Target, the KH-like domain of the GTPase Der from Solidesulfovibrio magneticus: IRIGTGELNRAMRASLDKHQPPLVNGRRAKFYYLTQAADAPPTFVFFVSDTERVRDSYIKYLENSLRKLFGIATAPVKVVCRASH

Starting binder, a 93-residue minibinder: SVRDRAMRIIEQARRELERVARSGDPENAEDRFDRLMRNFSREINRFTDEHRDDPDLDEYERSFAATIIEIMRLFNEWEEENEDDDDDDGDDQ

Co-folded model of the target and the binder:
């Protein structure tokens, strides 16, 4: 399955607005952009301010939101977070 | 053209980053950068919706992703040069 970047980013923004990332060491990770890097398995890359503030549970929340919205039931997906450093 | 629009979206994001850097206002830099990234994402979303059937869409999306990486890196470098809100004290140990 391939999902358009516009649809992905709207979904990410809605999910962030609904449940913002938790504080980690006094700050919240910022999620700037989302893209799909591969189809098989679907691989989603989140571009973030830093990876140390990205909790596994929060990434799972975002993944579940994508699965629900785009009908990716139980198929494997890969999720990758990238930061500039 | 579609290509021209993609290039204008990228150029606008780069100009906004230059404005953040030139402002010399580290106190508001994160807010300005967040607004830059939201605006850039919004323009990308409009572009991809409007041109979803364009055969070159993957090329444009890769260019947008590369631009995101570049802008994030440049802003972090700028922040490191200006990160120390405490550097106004300069000479303190």
């Amino acid at each position: 399955i391939r999902i358009g970047t516009g649809e992905l980013n709207r979904a990410m923004r809605a999910s962030l607005d609904k449940h913002q990332p938790p504080l980690v060491n006094g700050r919240r990770a910022k999620f700037y952009y989302l893209t799909q890097a591969a189809d098989a398995p679907p691989t989603f890359v989140f571009f973030v301010s830093d990876t140390e503030r990205v909790r596994d549970s929060y990434i799972k929340y975002l993944e579940n939101s994508l699965r629900k919205l785009f009908g990716i039931a139980t198929a494997p997906v890969k999720v990758v977070c990238r930061a500039s450093h | 053209s579609v290509r021209d629009r993609a290039m204008r979206i990228i150029e606008q994001a780069r100009r906004e980053l230059e404005r953040v850097a030139r402002s010399g206002d580290p106190e508001n830099a994160e807010d300005r950068f967040d607004r830059l990234m939201r605006n850039f994402s919004r323009e990308i979303n409009r572009f991809t919706d409007e041109h979803r059937d364009d055969p070159d869409l993957d090329e444009y999306e890769r260019s947008f992703a590369a631009t995101i990486i570049e802008i994030m890196r440049l802003f972090n470098e700028w922040e490191e040069e200006n990160e120390d809100d405490d550097d106004d004290d300069g000479d303190d140990q």

The target site spans helix residues T5, G6, N9, R10 and R13, strand residues including Y32, Y33, T35, F47 and R82, and loop residues R27, K30, A83 and S84. The binder meets it with helices 2 and 3. All structures and binding effects here are computed, not measured.

## Round 1

Is binding increased, decreased or unchanged by E83R?

Prediction: Essentially unchanged. Neither side chain holds a contact with the target from this helix 3 position, which probably makes the charge reversal immaterial. The starting design stays.

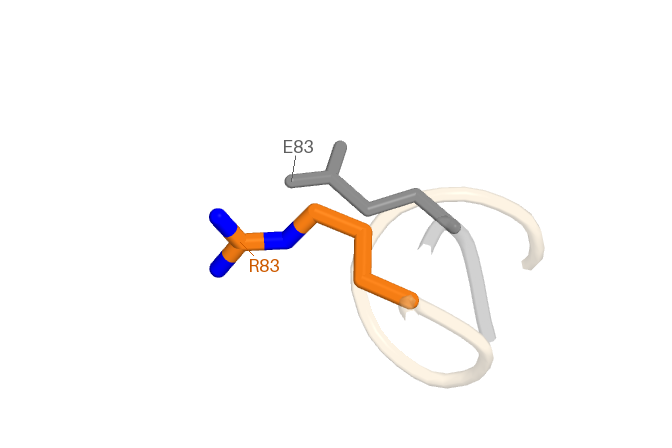
E83R, with no target residue near enough to draw; close-ups show old side chains gray, new ones orange and target residues blue. Throughout, dashed lines are the polar contacts of just the one model drawn; the text follows the consensus of the predictions, so the two can differ.

## Round 2

Up, down or flat: where does S41L+E61H take binding?

Prediction: Down. Originally, S41 in helix 2 hydrogen-bonds to the backbone of target Y32, and E61 in helix 3 to target T5. The variant cannot be placed reliably, so its contacts are unknown. It is dropped.

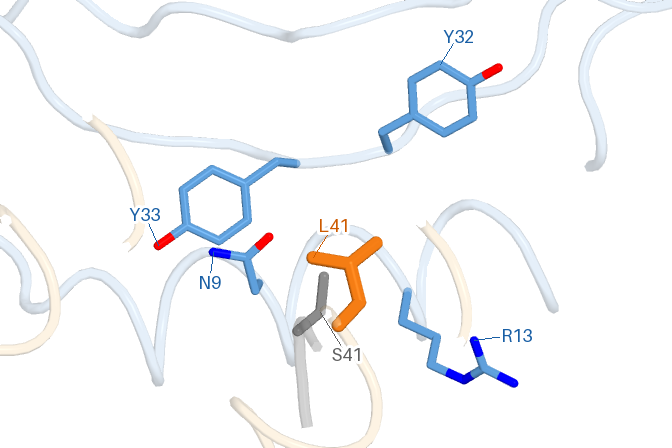
S41L with target N9, R13, Y32 and Y33.

## Round 3

Is E61W+I69V a help, a hindrance or neither for binding?

Prediction: A hindrance. Bulky tryptophan replaces the partner of target T5, while valine shortens the helix 3 side chain resting against target F47. The pose is uncertain and either change could be responsible. Neither is kept.

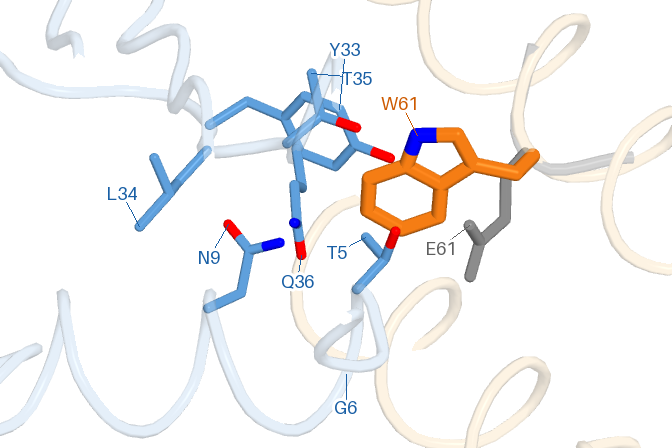
E61W, overlaid on the earlier pose, with target T5, Y33 and T35.

## Round 4

Is binding preserved, improved or reduced following M37V+E61R?

Prediction: Reduced. Valine shortens the helix 2 residue lying against target Y32, and arginine reverses the charge beside target T5. Again no dependable pose emerges, and the starting design stands. Replacing E61 is the common thread so far, though always alongside another change.

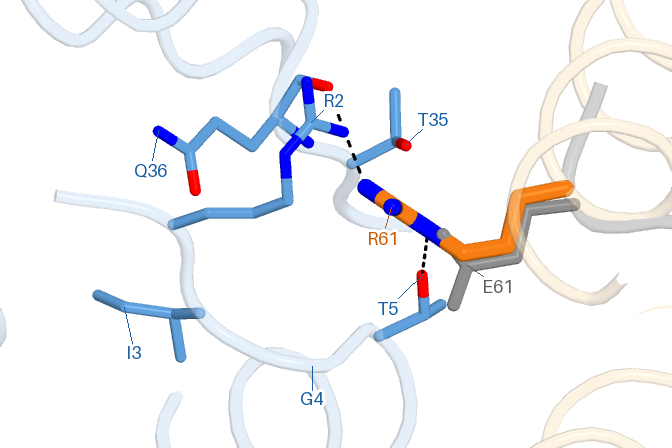
E61R with target R2, T5, T35 and Q36.

## Round 5

Does R42D+A65E leave binding increased, decreased or unchanged?

Prediction: Increased. In helix 3, A65 has no lasting contact, whereas the longer E65 reaches target T35 and hydrogen-bonds to it. Binder D34 also gains a hydrogen bond to target Y32. Neither residue at helix 2 position 42 engages steadily, though an acid may suit the arginine-rich target helix. The pair shares the credit and becomes the best design so far.

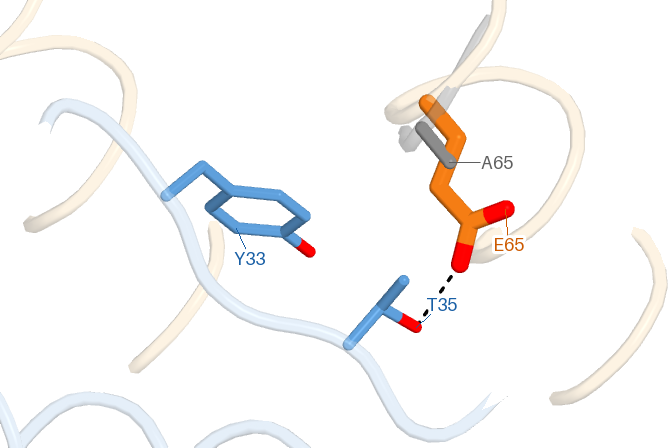
A65E with target Y33 and T35.

## Round 6

Does binding go up, go down or stay flat with S41I+I69M?

Prediction: Flat. S41, now only grazing the target, becomes an isoleucine that meets target Y33. M69 keeps target F47 and adds R82. The extra contact brings no clear benefit, and the pair is set aside.

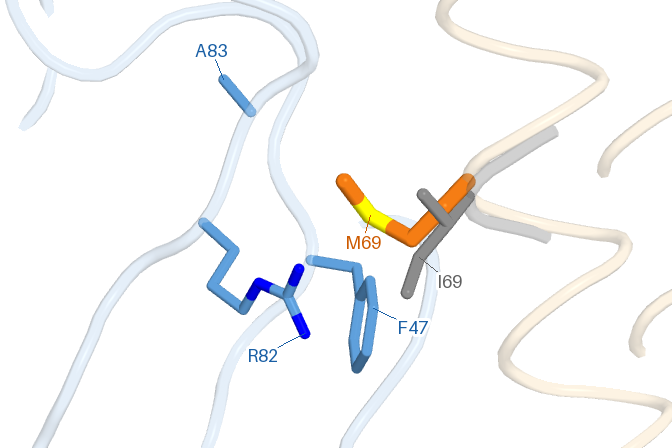
I69M with target F47, R82 and A83.

## Round 7

What is the verdict on S41V+I69L: help, hindrance or neither?

Prediction: A large help. V41 fits against target N9 and Y33, which serine only brushes, and L69 extends from target F47 to R82. Round 6 offers similar hydrophobic contacts without the gain, so shape probably matters. The contributions cannot be separated, and both changes enter the best design so far.

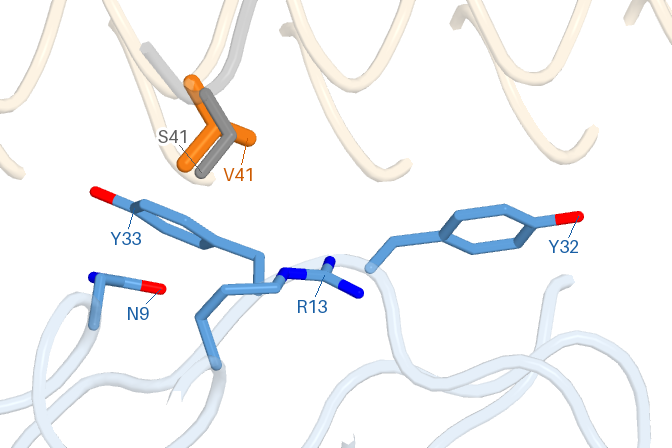
S41V with target N9, R13, Y32 and Y33.

## Round 8

Following E65V+L69V, is binding preserved, improved or reduced?

Prediction: Reduced. E65 now rests against target F47, as does its replacement, but V69 falls short of target R82. Binder N45, T48 and N76 also lose contact with target G6, T5 and S84, respectively. The shorter side chains may loosen the overall fit, and are discarded.

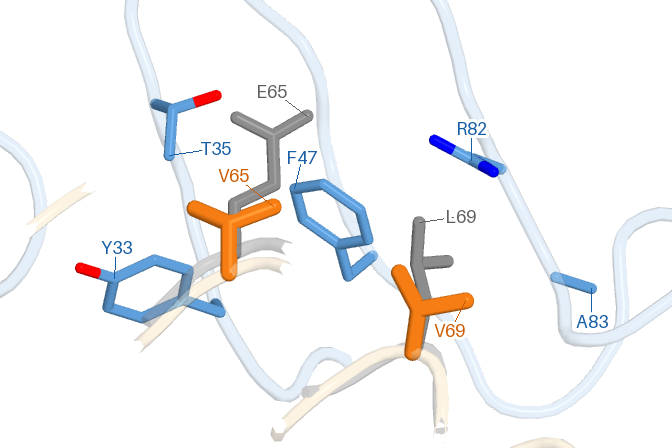
E65V+L69V with target Y33, T35, F47, R82 and A83.

## Round 9

How would you classify binding with E61R: increased, decreased or unchanged?

Prediction: Greatly decreased. E61's hydrogen bond to target T5 disappears, arginine only skims target T5 and Y33, and binder T48 loses T5 too. This lone change suggests that the carboxylate anchors this end of the interface, consistent with rounds 2 to 4. E61 stays.

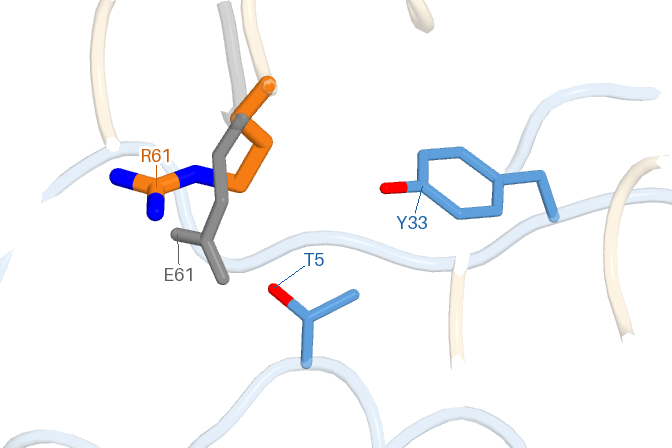
E61R with target T5 and Y33.

## Round 10

Up, down or flat: how does R38D+N45Y affect binding?

Prediction: Sharply down. In helix 2, R38 lies against target R13 despite their like charges, and aspartate gives up that contact. Y45 keeps asparagine's contacts with target G6 and N9 and adds R10, while binder L69 loses target R82. New salt bridges from binder D42 and E79 to target R13 and R27 evidently do not compensate. Neither change is kept.

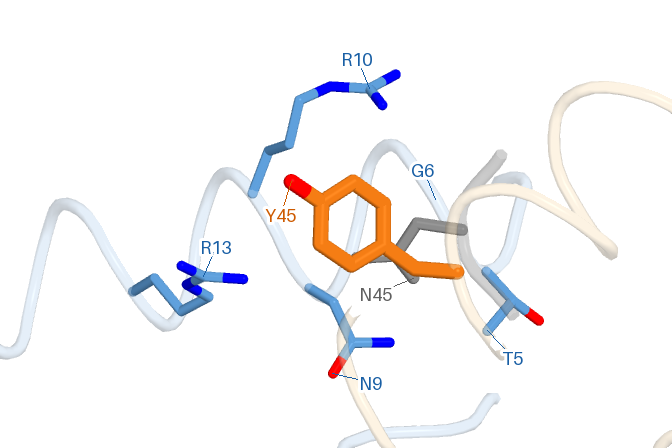
N45Y with target T5, G6, N9, R10 and R13.

## Round 11

Would R38P+F64Y help binding, hinder it or do neither?

Prediction: Hinder it badly. P38 hardly reaches target R13, and proline may distort helix 2. Either aromatic at helix 3 position 64 only brushes target Y33. Binder D42 gains a salt bridge to target R13, but E30 loses one to target K30, and T48 leaves target T5. The pair is dropped.

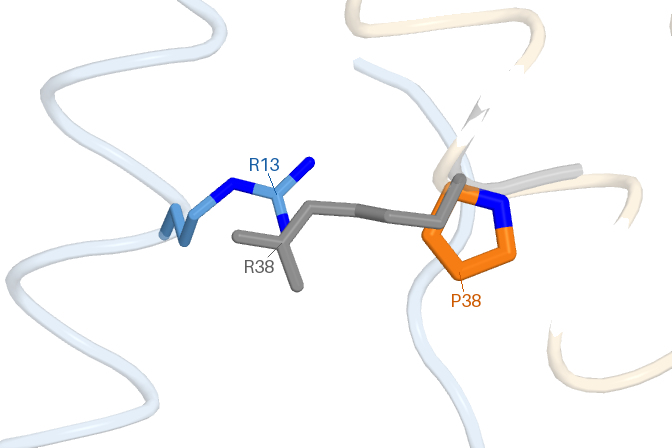
R38P with target R13.

## Round 12

Is binding preserved, improved or reduced by R38F?

Prediction: Strongly reduced. Phenylalanine still lies against target R13 and removes the like-charge pairing, yet binder T48 and N76 lose their contacts with target T5 and S84. The local contacts do not explain why arginine does better. R38 stays.

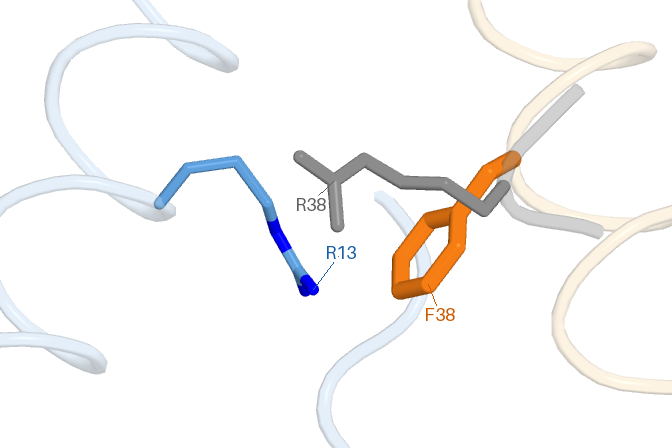
R38F with target R13.

## Round 13

Increased, decreased or unchanged: what becomes of binding with M37W+L69I?

Prediction: Greatly decreased. W37 still meets target Y32, but I69 retains only target F47, losing R82. Binder T48 and E65 lose target T5 and F47. Tryptophan's bulk, isoleucine's different branching or both may disturb the fit, and neither is kept.

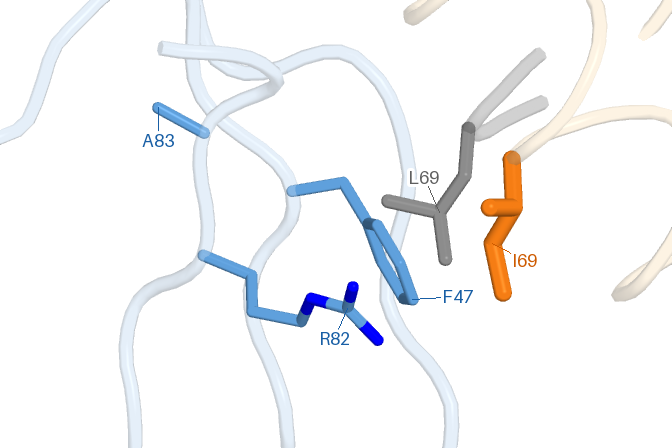
L69I with target F47, R82 and A83.

## Round 14

Is binding up, down or flat with M37A+D49Q?

Prediction: Far down. The binder adopts a different pose, with A37 meeting target Y33 instead of Y32. In helix 2, D49's salt bridge to target R10 is lost, and neutral glutamine finds no steady partner. Either loss could unseat the binder, and the pair is discarded.

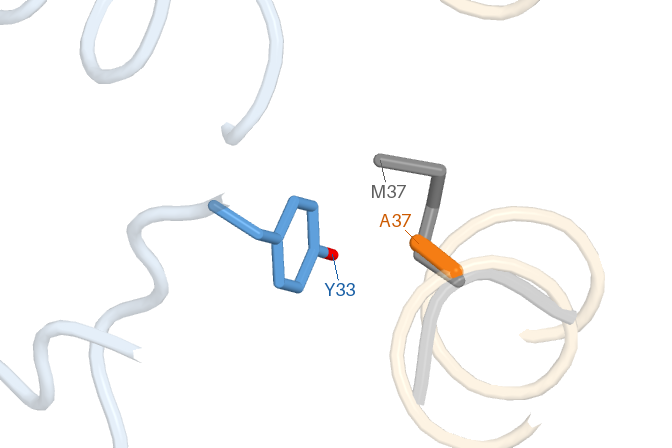
M37A with target Y33, the old binder overlaid on the new pose.

## Round 15

Does N45V count as a help, a hindrance or neither?

Prediction: A help. Valine touches target G6 and N9 just as asparagine does, and binder D42 gains a salt bridge to target R13. A compact nonpolar side chain may sit more comfortably against the surface glycine leaves open. This becomes the best design so far.

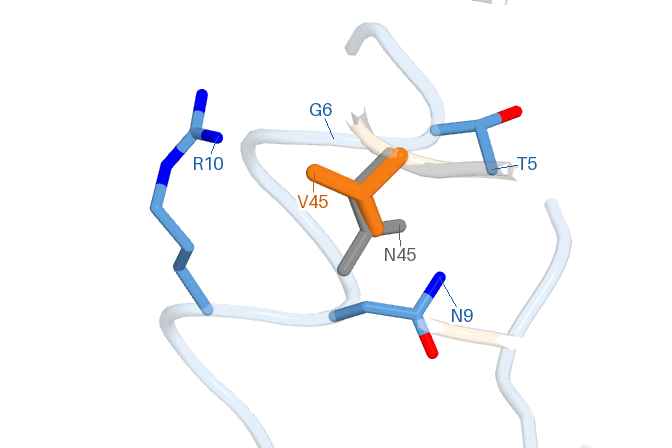
N45V with target T5, G6, N9 and R10.

## Round 16

With V45A+D49E, is binding preserved, improved or reduced?

Prediction: Roughly preserved. A45 loses target N9 and only grazes G6, while the longer E49 keeps the salt bridge to target R10 and reaches G6. One change may offset the other. The pair is not adopted.

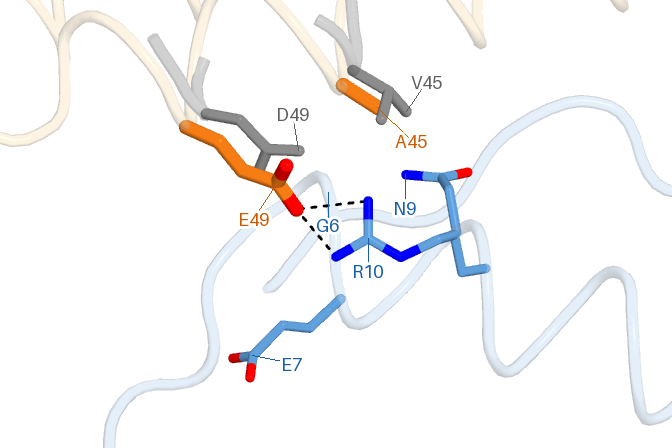
V45A+D49E with target G6, E7, N9 and R10.

## Round 17

Is binding increased, decreased or unchanged after D42P+D49S?

Prediction: Greatly decreased. The changes remove the acids paired with target R13 and R10 and put a proline in helix 2. Any of these could matter, but the pose is too uncertain to tell. Both aspartates stay.

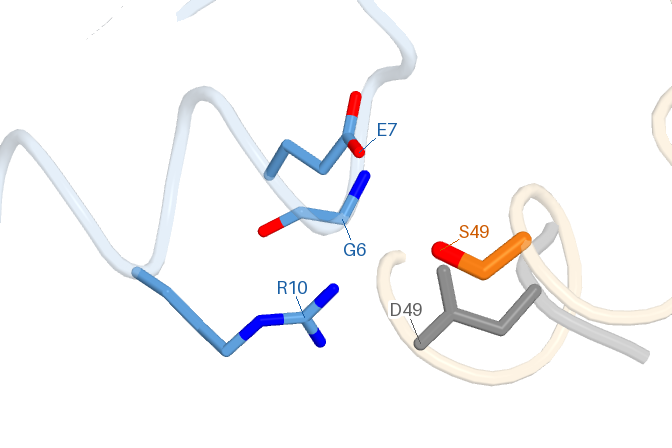
D49S, overlaid on the earlier pose, with target G6, E7 and R10.

## Round 18

Up, down or flat: what does R73F do to binding?

Prediction: Flat. Both side chains merely brush target S84 from helix 3, so this edge position seems to contribute little. R73 stays.

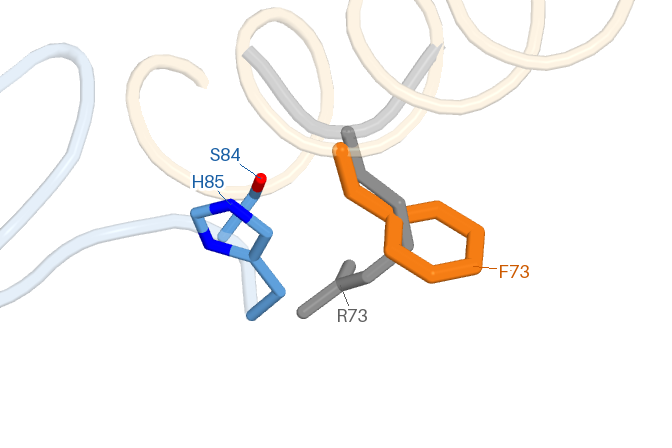
R73F with target S84 and H85.

## What the target wants

The best design overall comes from round 15 and carries S41V+R42D+N45V+A65E+I69L. It has a confidently modelled interface and is predicted to bind far better than the start.

Final binder: SVRDRAMRIIEQARRELERVARSGDPENAEDRFDRLMRNFVDEIVRFTDEHRDDPDLDEYERSFEATILEIMRLFNEWEEENEDDDDDDGDDQ

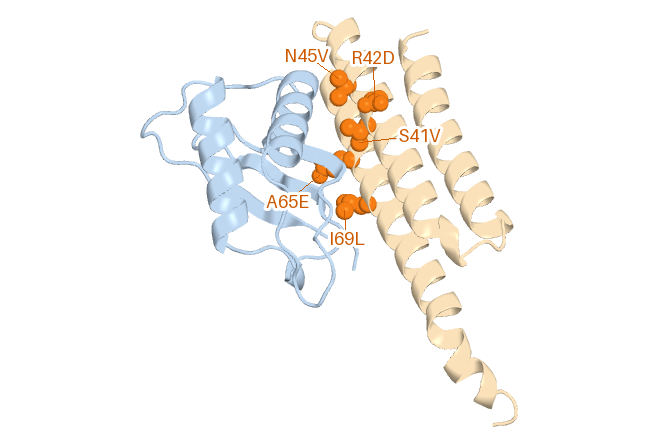
The final complex, with the target pale blue, the binder pale orange and side chains that differ from the start as orange spheres.

The predictions favor a closely fitted hydrophobic center. Binder F33, M37, I44, I68 and M72 cover target Y32, Y33 and F47. Compact valines suit position 41, against target N9 and Y33, and position 45, against G6 and N9. Leucine at 69 spans target F47 and R82, although its benefit appears only together with V41.

Around that center, the predictions favor acids: binder E61 for target T5, D42 for R13, aspartate or glutamate at 49 for R10, and E30 and D34 for the loop bearing R27 and K30. Binder E65 lends its long side chain to target F47. R38 is worth keeping despite the like charge of target R13, while binder positions 73 and 83 tolerate the changes tried.

The clearest things to avoid are arginine at 61 and phenylalanine at 38, each predicted to weaken binding greatly on its own. Paired changes also argue, less directly, against replacing M37, neutralizing position 49, putting valine at 69 or tyrosine at 45, and introducing proline into helix 2.